# A helical minibinder against a bacterial mRNA interferase

The site on this bacterial mRNA interferase posed a problem of mixed chemistry. Leucine, isoleucine and methionine side chains offered nonpolar surface, but they lay among polar loops, several arginines and an aspartate. A 74-residue minibinder had to meet all of these with side chains from two helices.

Target sequence: MKEQFDIWLVNLNPARGTEPGKIRPSVIIQTNLLNQVGHPSTLICPITSQISEDENILRVKVDQKETGLDQDSEILVDQIRALDNRRFLEKLGKISKEKALELQEKLKALMDF

Starting binder sequence: MESAEELLEELLELVVEMSIKVDREAQRLLEEARAQGDEEVEEIIEFFMTMANLFFMFMLERIEEELERRRRAS

Folding the sequences together gives this model.
């Protein structure tokens, strides 16, 4: 079962002809209310291993040790996507409570209208 | 006469139903655009799906917060 703040390996784009699909880790931001009722897609934020040196309101840093990722990474808070459930490949881990709170605060700041 | 809680519970159910229906139909349209290879239409539909799902999630969170507030006050 996919749950909010889980980290999953996902296929962001299907392969097209000779172009490979883009497979990346992502964190689920979708409320469990929807995850539990068979909603056909799931809102996510992608995760990148390209660490920004500057503080960035649109990024949340996550540790390799806490998450099961193979390197320290960042959540791309402004690159939200609704992703077809069939594109979720493998659960990798979960972000910590502290990082979930940070992510929620940044998502609320983006939605503050 | 319905209570405020009953109205909010009905709205929550409606938003859940709308979210599922909108997403299901948008996925169908996206599959068609992909079959035609029209990347501009694909991008429009993907943007719509993302924004619609985000809006529905936001609405559900606001409804749940208000329901919780009222239940604590009673």

All structures and outcomes here were predicted by a model, and none was checked by experiment. Every mutation was in the binder. Each mutant was built from, and compared with, the best design up to that point, called the reference.

## 1. Positions 12, 23, 27 and 64

The combination of p.Leu12Phe, p.Asp23Lys, p.Gln27His and p.Glu64Leu was predicted to impair binding severely. In the reference, Leu12 and Glu64 rested on target Leu33, while Asp23 and Gln27, on helix 1, hydrogen-bonded to the target's Pro40–Ser41 segment. The mutant could not be placed reliably, so the loss could not be traced to one mutation.

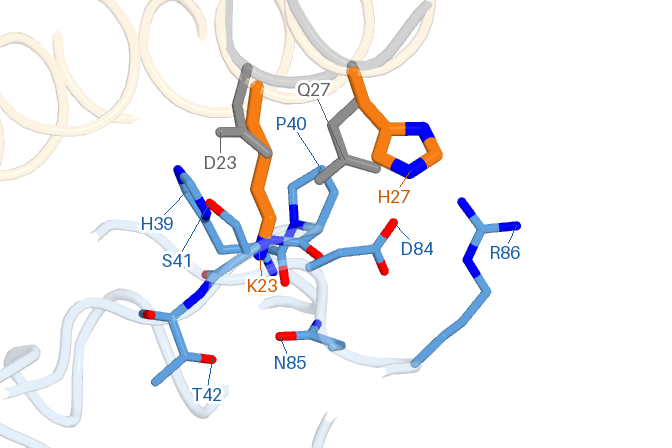
p.Asp23Lys and p.Gln27His overlaid on the earlier pose near target Pro40, Ser41 and Asp84, with old side chains gray, new ones orange and target residues blue. Here and below, any dashes link polar atoms that lie close in one sampled model; the text counts only contacts that most of the models share.

## 2. Positions 54 and 60

With p.Leu54Met and p.Leu60Trp, the design ranked far worse. Both leucines had made nonpolar contacts from helix 2, Leu54 with target Leu43, Ile80 and Met111, and Leu60 with target Leu34. The bulky indole may have been hard to accommodate, but no dependable complex emerged to show it.

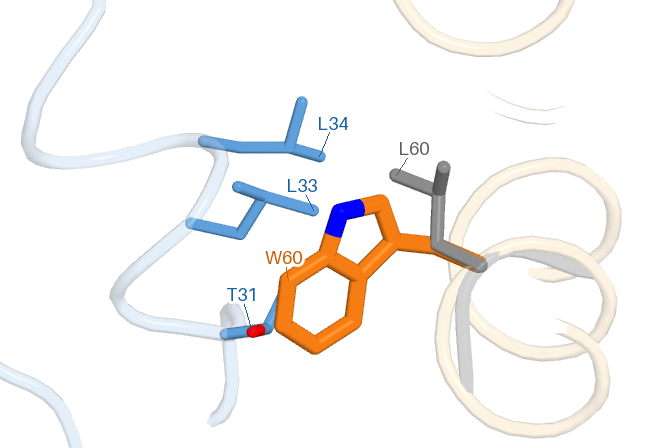
p.Leu60Trp superposed on the earlier pose, beside target Thr31, Leu33 and Leu34.

## 3. Positions 20 and 27

The pair p.Ile20Thr and p.Gln27Asp was predicted to be deleterious. Ile20 had lain against target His39 and Pro40, which the smaller threonine only grazed. Asp27 gave up the glutamine's hydrogen bond to the target Pro40 backbone and put a negative charge near target Asp84. Thinner packing and repulsion may both have outweighed the polar contacts gained elsewhere.

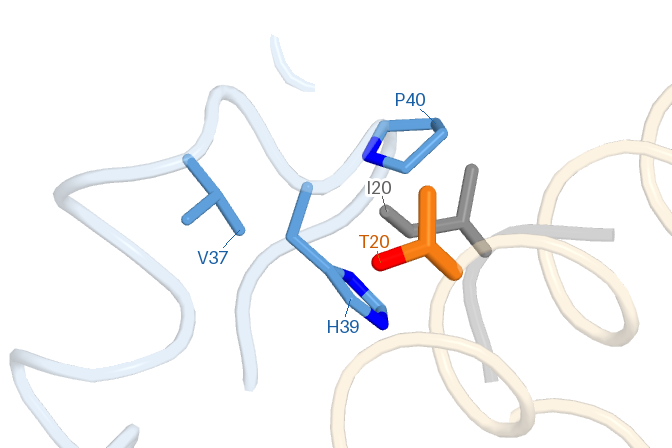
p.Ile20Thr with target Val37, His39 and Pro40.

## 4. Positions 23, 27, 42 and 54

A large predicted loss followed p.Asp23Ser, p.Gln27Leu, p.Glu42Arg and p.Leu54His, and the binding mode became uncertain. Binder Glu42 had formed a salt bridge with target Arg16, which an arginine would be expected to repel. Histidine also brought polarity to the greasy patch under Leu54. Either was a plausible cause, though the mutations were not separated.

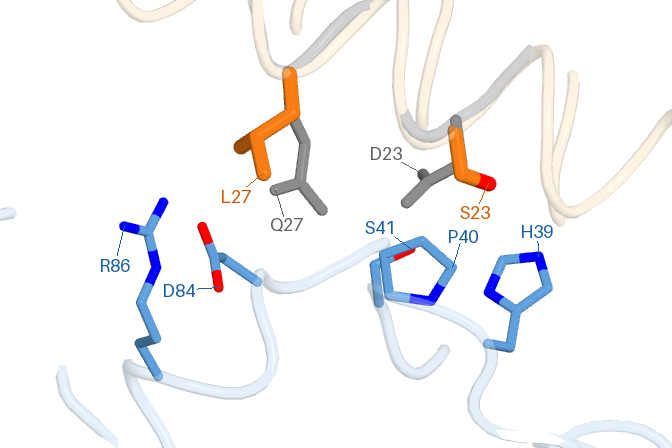
p.Asp23Ser and p.Gln27Leu laid over the earlier pose, with target His39, Pro40, Ser41 and Asp84.

## 5. Positions 19, 31, 42 and 60

The mutant carrying p.Ser19Asp, p.Glu31Met, p.Glu42Arg and p.Leu60Val ranked much worse and had no trustworthy pose. Binder Ser19 had hydrogen-bonded to target His39, and Glu31 and Glu42 had paired with target Arg86 and Arg16. Removing both carboxylates probably suited this arginine-rich edge poorly.

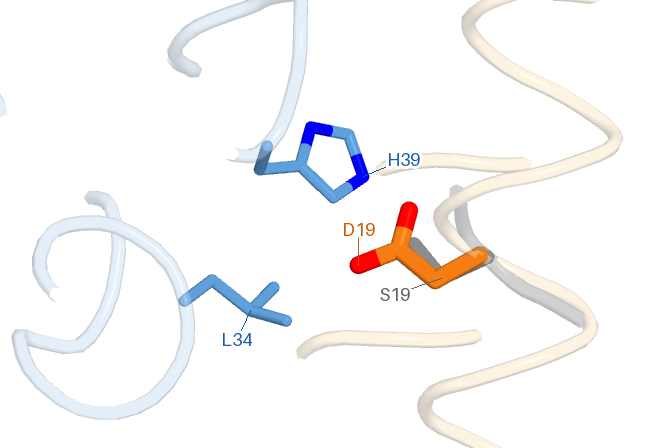
p.Ser19Asp overlaid on the earlier pose, next to target Leu34 and His39.

## 6. Positions 46 and 60

Together, p.Glu46Leu and p.Leu60Met were predicted to impair binding. Neither side chain at position 46 made a lasting contact. Met60 reached target Leu33 as well as Leu34, but helix 1 paid a price: Val16 moved from target Leu34 to Leu33, and Ile20 lost its packing on target His39 and Pro40. The longer side chain may have disturbed the seating of that helix.

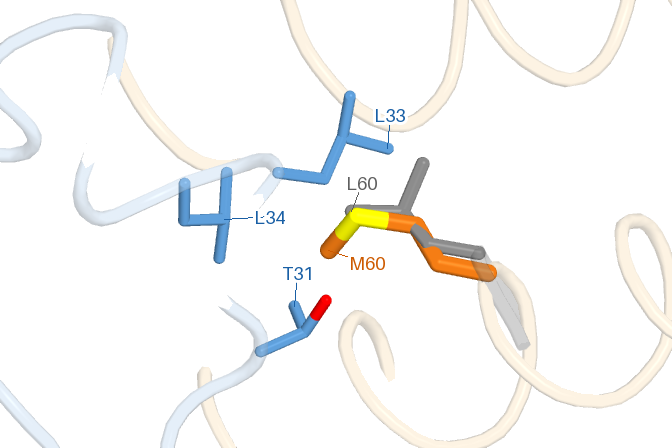
p.Leu60Met among target Thr31, Leu33 and Leu34.

## 7. Position 23

The single mutation p.Asp23Ala was predicted to improve binding. Asp23 had touched target His39 and Pro40 and hydrogen-bonded to the side chain and backbone of target Ser41, whereas alanine simply rested on Pro40. Those bonds may not have repaid the cost of stripping water from a carboxylate.

Elsewhere, Ser19 gained a backbone hydrogen bond with target His39, Asn53 bonded to target Gln30, and Glu65 paired with target Lys108, although Glu42 let go of target Arg16. This mutant became the reference.

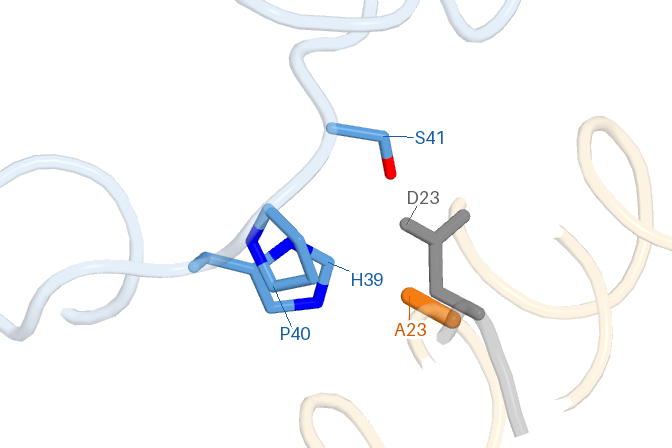
p.Asp23Ala facing target His39, Pro40 and Ser41.

## 8. Positions 46 and 53

Introducing p.Glu46Phe and p.Asn53Asp gave a predicted loss. In the new reference Glu46 formed a salt bridge with target Arg16, and phenylalanine traded this for packing on target Arg81. Asp53 kept its hydrogen bond to target Ser41 but lost the one to Gln30. A charge lying against target Leu43 and Ala82 was probably also less suitable than a neutral amide.

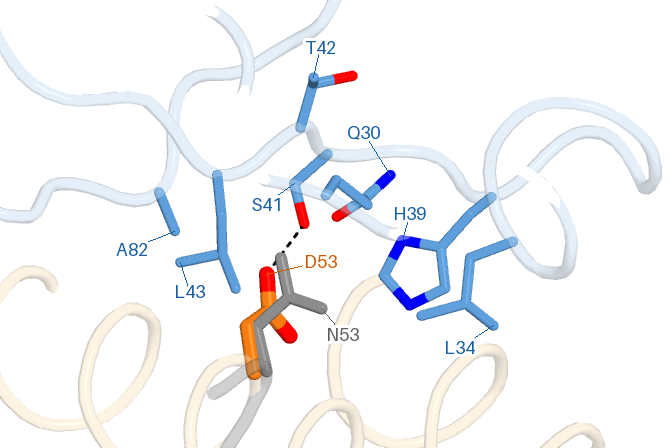
p.Asn53Asp surrounded by target Gln30, Ser41, Leu43 and Ala82.

## 9. Positions 12, 43, 60 and 65

The set p.Leu12Met, p.Glu43Leu, p.Leu60Phe and p.Glu65Asp was predicted to be strongly deleterious, leaving the binder's position unresolved. Binder Leu12 and Glu43 had only brushed the target, but Leu60 had packed on target Leu34 and Glu65 had paired with target Lys108. As in mutant 2, an aromatic ring at position 60 was a suspect, without being isolated.

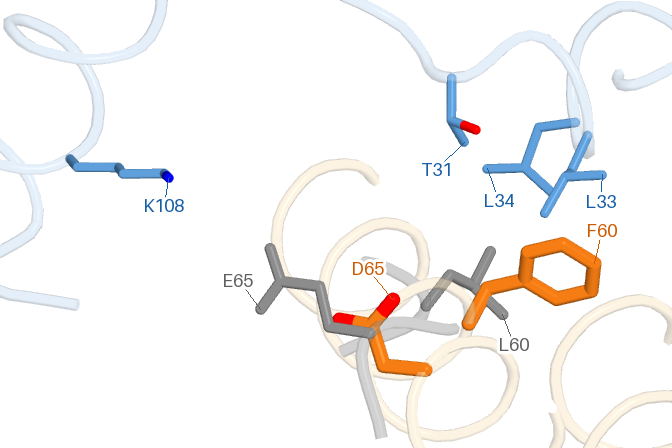
p.Leu60Phe and p.Glu65Asp with target Leu33, Leu34 and Lys108.

## 10. Positions 27 and 46

The double mutant p.Gln27Leu, p.Glu46Asp ranked better. Leu27 exchanged a hydrogen bond to the target Pro40 backbone for packing against target Pro40 and Asp84, a reasonable fit for an uncharged side chain beside a proline ring. The shorter Asp46 switched its salt bridge from target Arg16 to Arg81, and binder Met49 settled onto target Ala82.

Both mutations were carried forward, with the credit undivided. Leu27 had also been in mutant 4, so a poor combination did not rule out each of its parts.

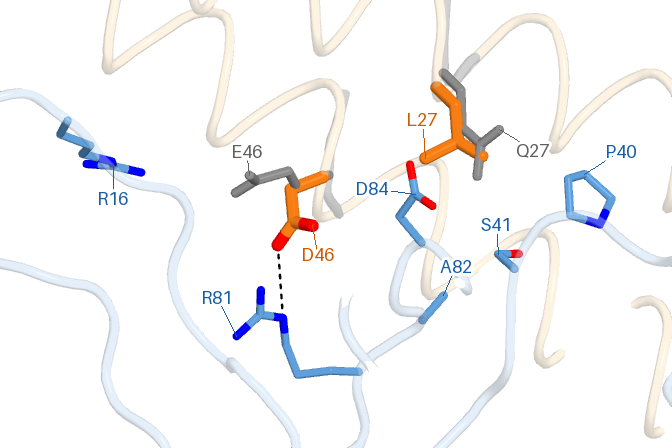
p.Gln27Leu and p.Glu46Asp with target Arg16, Pro40, Arg81 and Asp84.

## 11. Position 53

On its own, p.Asn53Gly produced a large predicted loss, with no credible docking. Asn53 had hydrogen-bonded to target Gln30 and Ser41 while packing on target Leu43 and Ala82. Glycine had no side chain for either job and may also have loosened helix 2.

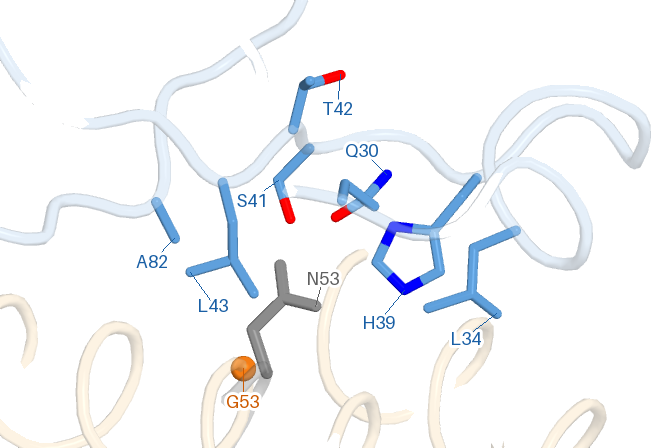
p.Asn53Gly superposed on the earlier pose, with target Gln30, Ser41, Leu43 and Ala82.

## 12. Positions 31 and 53

Combining p.Glu31Ala with p.Asn53Arg was predicted to impair binding greatly. Ala31 escaped the nearby charge of target Asp84 but forfeited the salt bridge to target Arg86. Arg53 still bonded to target Gln30, yet no longer to Ser41. Its length may have displaced its neighbours, since Thr50 left target Ile80 and Met57 shifted from target Gln30 and Thr31 to Met111.

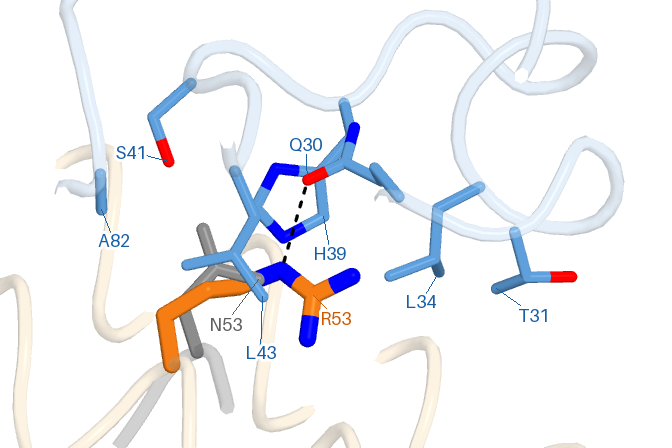
p.Asn53Arg amid target Gln30, Thr31, Ser41 and Leu43.

## 13. Positions 20, 39, 54 and 65

The mutant with p.Ile20Leu, p.Glu39Asn, p.Leu54Phe and p.Glu65Tyr ranked worse. Packing was largely preserved: Leu20 added target Val37 to its contact with His39, and Phe54 met the same target residues as leucine had, though Val16 lost target Leu34. Asn39 and Tyr65, however, abandoned salt bridges to target Arg16 and Lys108, which may account for the decline.

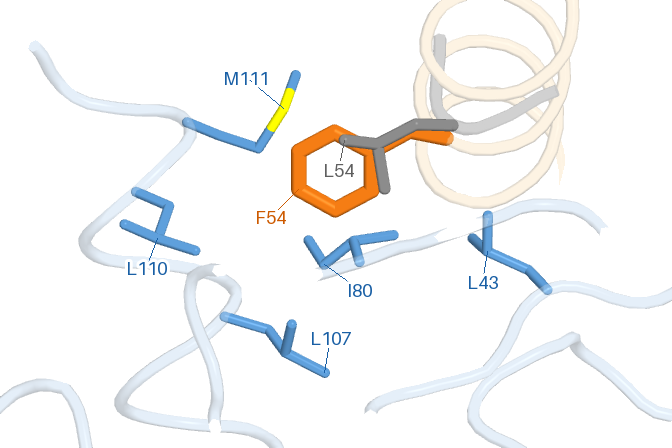
p.Leu54Phe against target Leu43, Ile80 and Met111.

## 14. Position 58

The mutation p.Phe58Leu was predicted to be neutral. Leucine packed on target Met111 as phenylalanine had, although neighbouring Leu54 lost touch with target Ile80. This contact apparently did not require an aromatic ring. The reference kept Phe58.

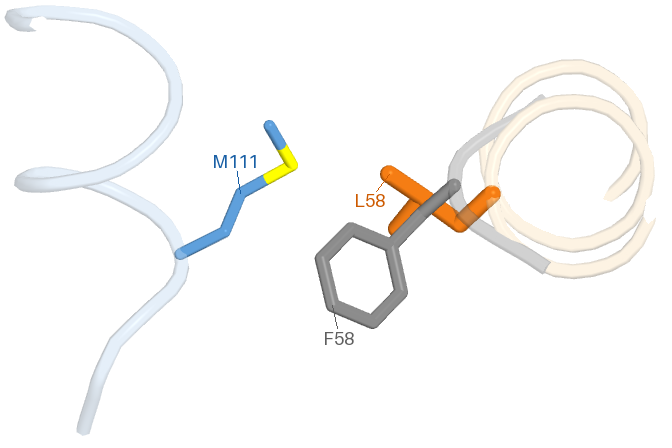
p.Phe58Leu beside target Met111.

## 15. Positions 19, 34, 58 and 61

With p.Ser19Gln, p.Arg34Trp, p.Phe58Glu and p.Glu61Phe, the ranking was far worse and the complex ill-defined. Binder Arg34 had sat near the like charge of target Arg87, and Glu61 had scarcely met the target. Likelier causes were the longer side chain where Ser19 bonded to target His39, or a carboxylate where Phe58 covered target Met111.

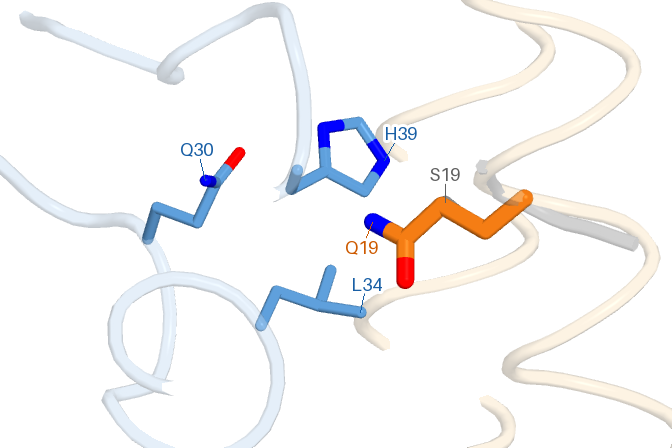
p.Ser19Gln laid over the earlier pose, near target Gln30, Leu34 and His39.

## 16. Position 50

Alone, p.Thr50Phe was predicted to be highly deleterious. Thr50 had packed on target Ile80 and Arg81 and hydrogen-bonded to the backbone of target Ala82. Phenylalanine retained only the Ile80 contact, while binder Leu54 lost its own contact there. The position seemed to call for a compact side chain able to bond to the target strand.

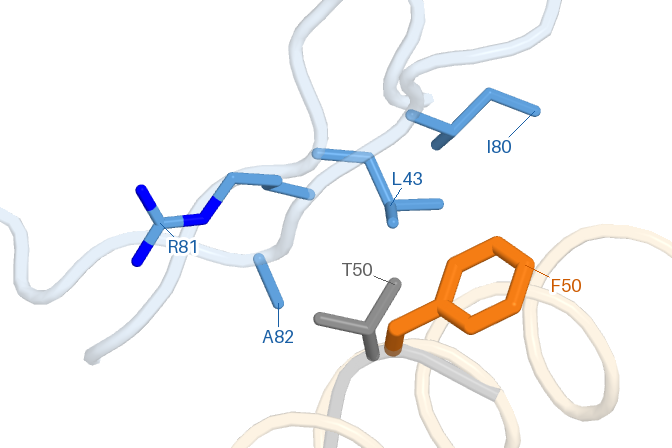
p.Thr50Phe with target Leu43, Ile80, Arg81 and Ala82.

## 17. Positions 24, 39, 50 and 58

The mutations p.Arg24Lys, p.Glu39Trp, p.Thr50Val and p.Phe58Val together gave a predicted loss. Lys24 came closer to target Pro40, Trp39 gave up the salt bridge to target Arg16, and Val58 met target Phe113 instead of Met111.

Val50 preserved threonine's packing but lacked the hydroxyl for the target Ala82 backbone. Nearby, Asp46 lost target Arg81, and Asn53 lost target Gln30 and Ala82. This fitted a role for the hydroxyl, though the other mutations clouded the comparison.

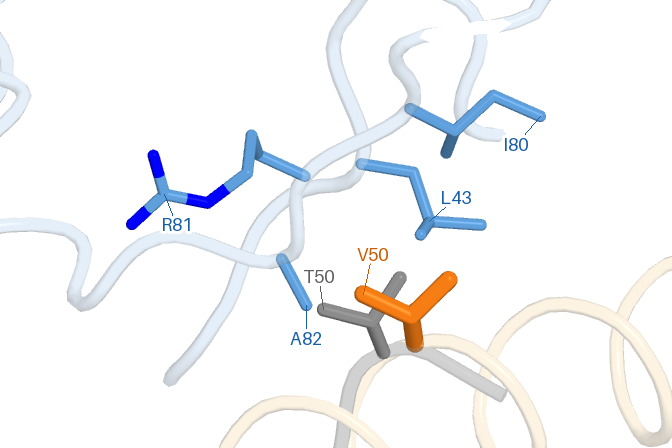
p.Thr50Val next to target Leu43, Ile80, Arg81 and Ala82.

## 18. Positions 19, 23, 31 and 60

A steep predicted loss accompanied p.Ser19Asn, p.Ala23His, p.Glu31Leu and p.Leu60Val, and the binder found no well-defined position. Larger side chains replaced Ser19 and Ala23 against the target's His39–Pro40 loop, and position 31 could no longer pair with target Arg86. Crowding and the missing charge may both have contributed.

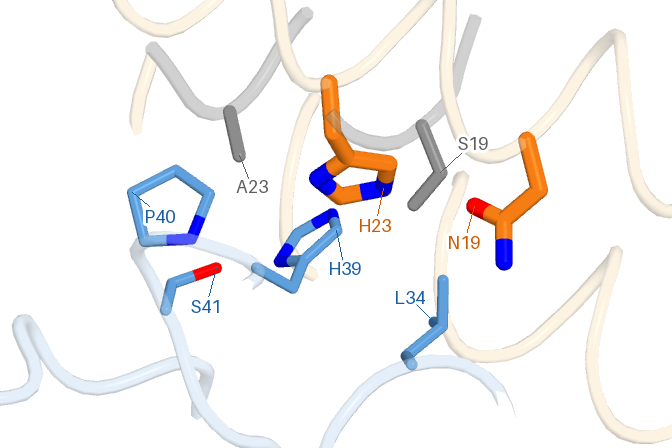
p.Ala23His and p.Ser19Asn overlaid on the earlier pose, with target His39, Pro40 and Ser41.

## 19. Positions 31, 34, 60 and 64

The combination of p.Glu31Asp, p.Arg34Glu, p.Leu60Val and p.Glu64Gln was predicted to be beneficial. Binder Arg34 had faced the like charge of target Arg87, whereas Glu34 formed salt bridges with target Arg16 and Arg87. Asp31 kept the bridge to target Arg86 and remained near Asp84.

Val60 packed on target Leu33 instead of Leu34, which binder Met57 now reached, and Gln64 stayed on target Leu33. Binder Glu43 also bonded to the target Gly17 backbone, and Glu61 met target Thr31. The charge reversal was the most natural explanation, but it was not tested alone. All four mutations were kept.

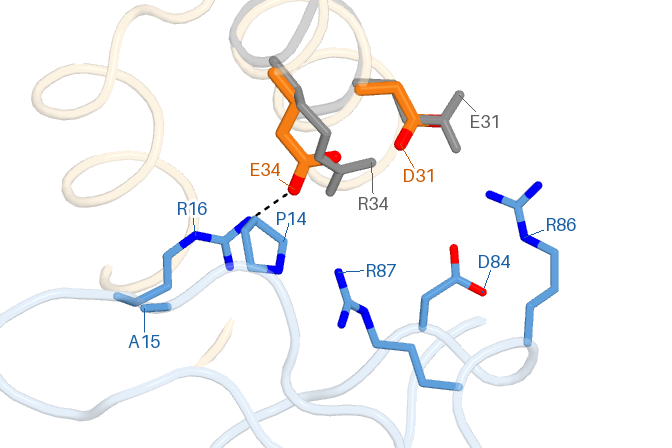
p.Arg34Glu and p.Glu31Asp with target Arg16, Asp84, Arg86 and Arg87.

## The resulting complex

Mutant 19 was the best design overall. It ranked far better than the start and had a confidently predicted interface. It carried p.Asp23Ala, p.Gln27Leu, p.Glu31Asp, p.Arg34Glu, p.Glu46Asp, p.Leu60Val and p.Glu64Gln.

Final binder sequence: MESAEELLEELLELVVEMSIKVAREALRLLDEAEAQGDEEVEEIIDFFMTMANLFFMFMVERIQEELERRRRAS

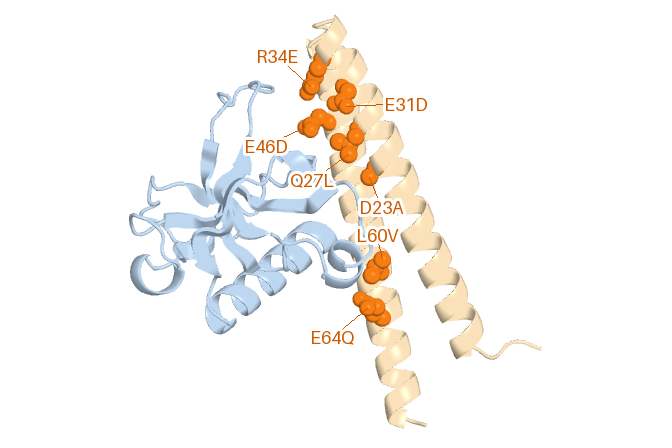
The whole final complex, with the target pale blue, the binder pale orange and side chains that differ from the start as orange spheres.

## What the target wanted from a binder

The predictions favored compact polar side chains at the centre of helix 2: Thr50 for the target Ala82 backbone, and Asn53 for target Gln30 and Ser41. Every mutant that altered either ranked worse. Beside them, nonpolar Leu54, Met57 and Phe58 covered target Leu43, Ile80, Leu34 and Met111, with leucine serving about as well at position 58. Binder Leu12, Val16 and Val60 packed on target Leu33 and Leu34.

Along the target's His39–Pro40 loop, the favored arrangement was a small hydrogen-bonding Ser19 followed by nonpolar Ile20, Ala23 and Leu27. Facing target Arg16, Arg81, Arg86 and Arg87, the predictions favored carboxylates at binder positions 31, 34, 42 and 46.

They argued against aspartate at position 23, glycine at 53 and phenylalanine at 50. Less firmly, because these came only in combinations, they disfavored aromatic rings at 60, larger side chains at 19, a negative charge at 27, and the removal of acids that paired with the target's arginines.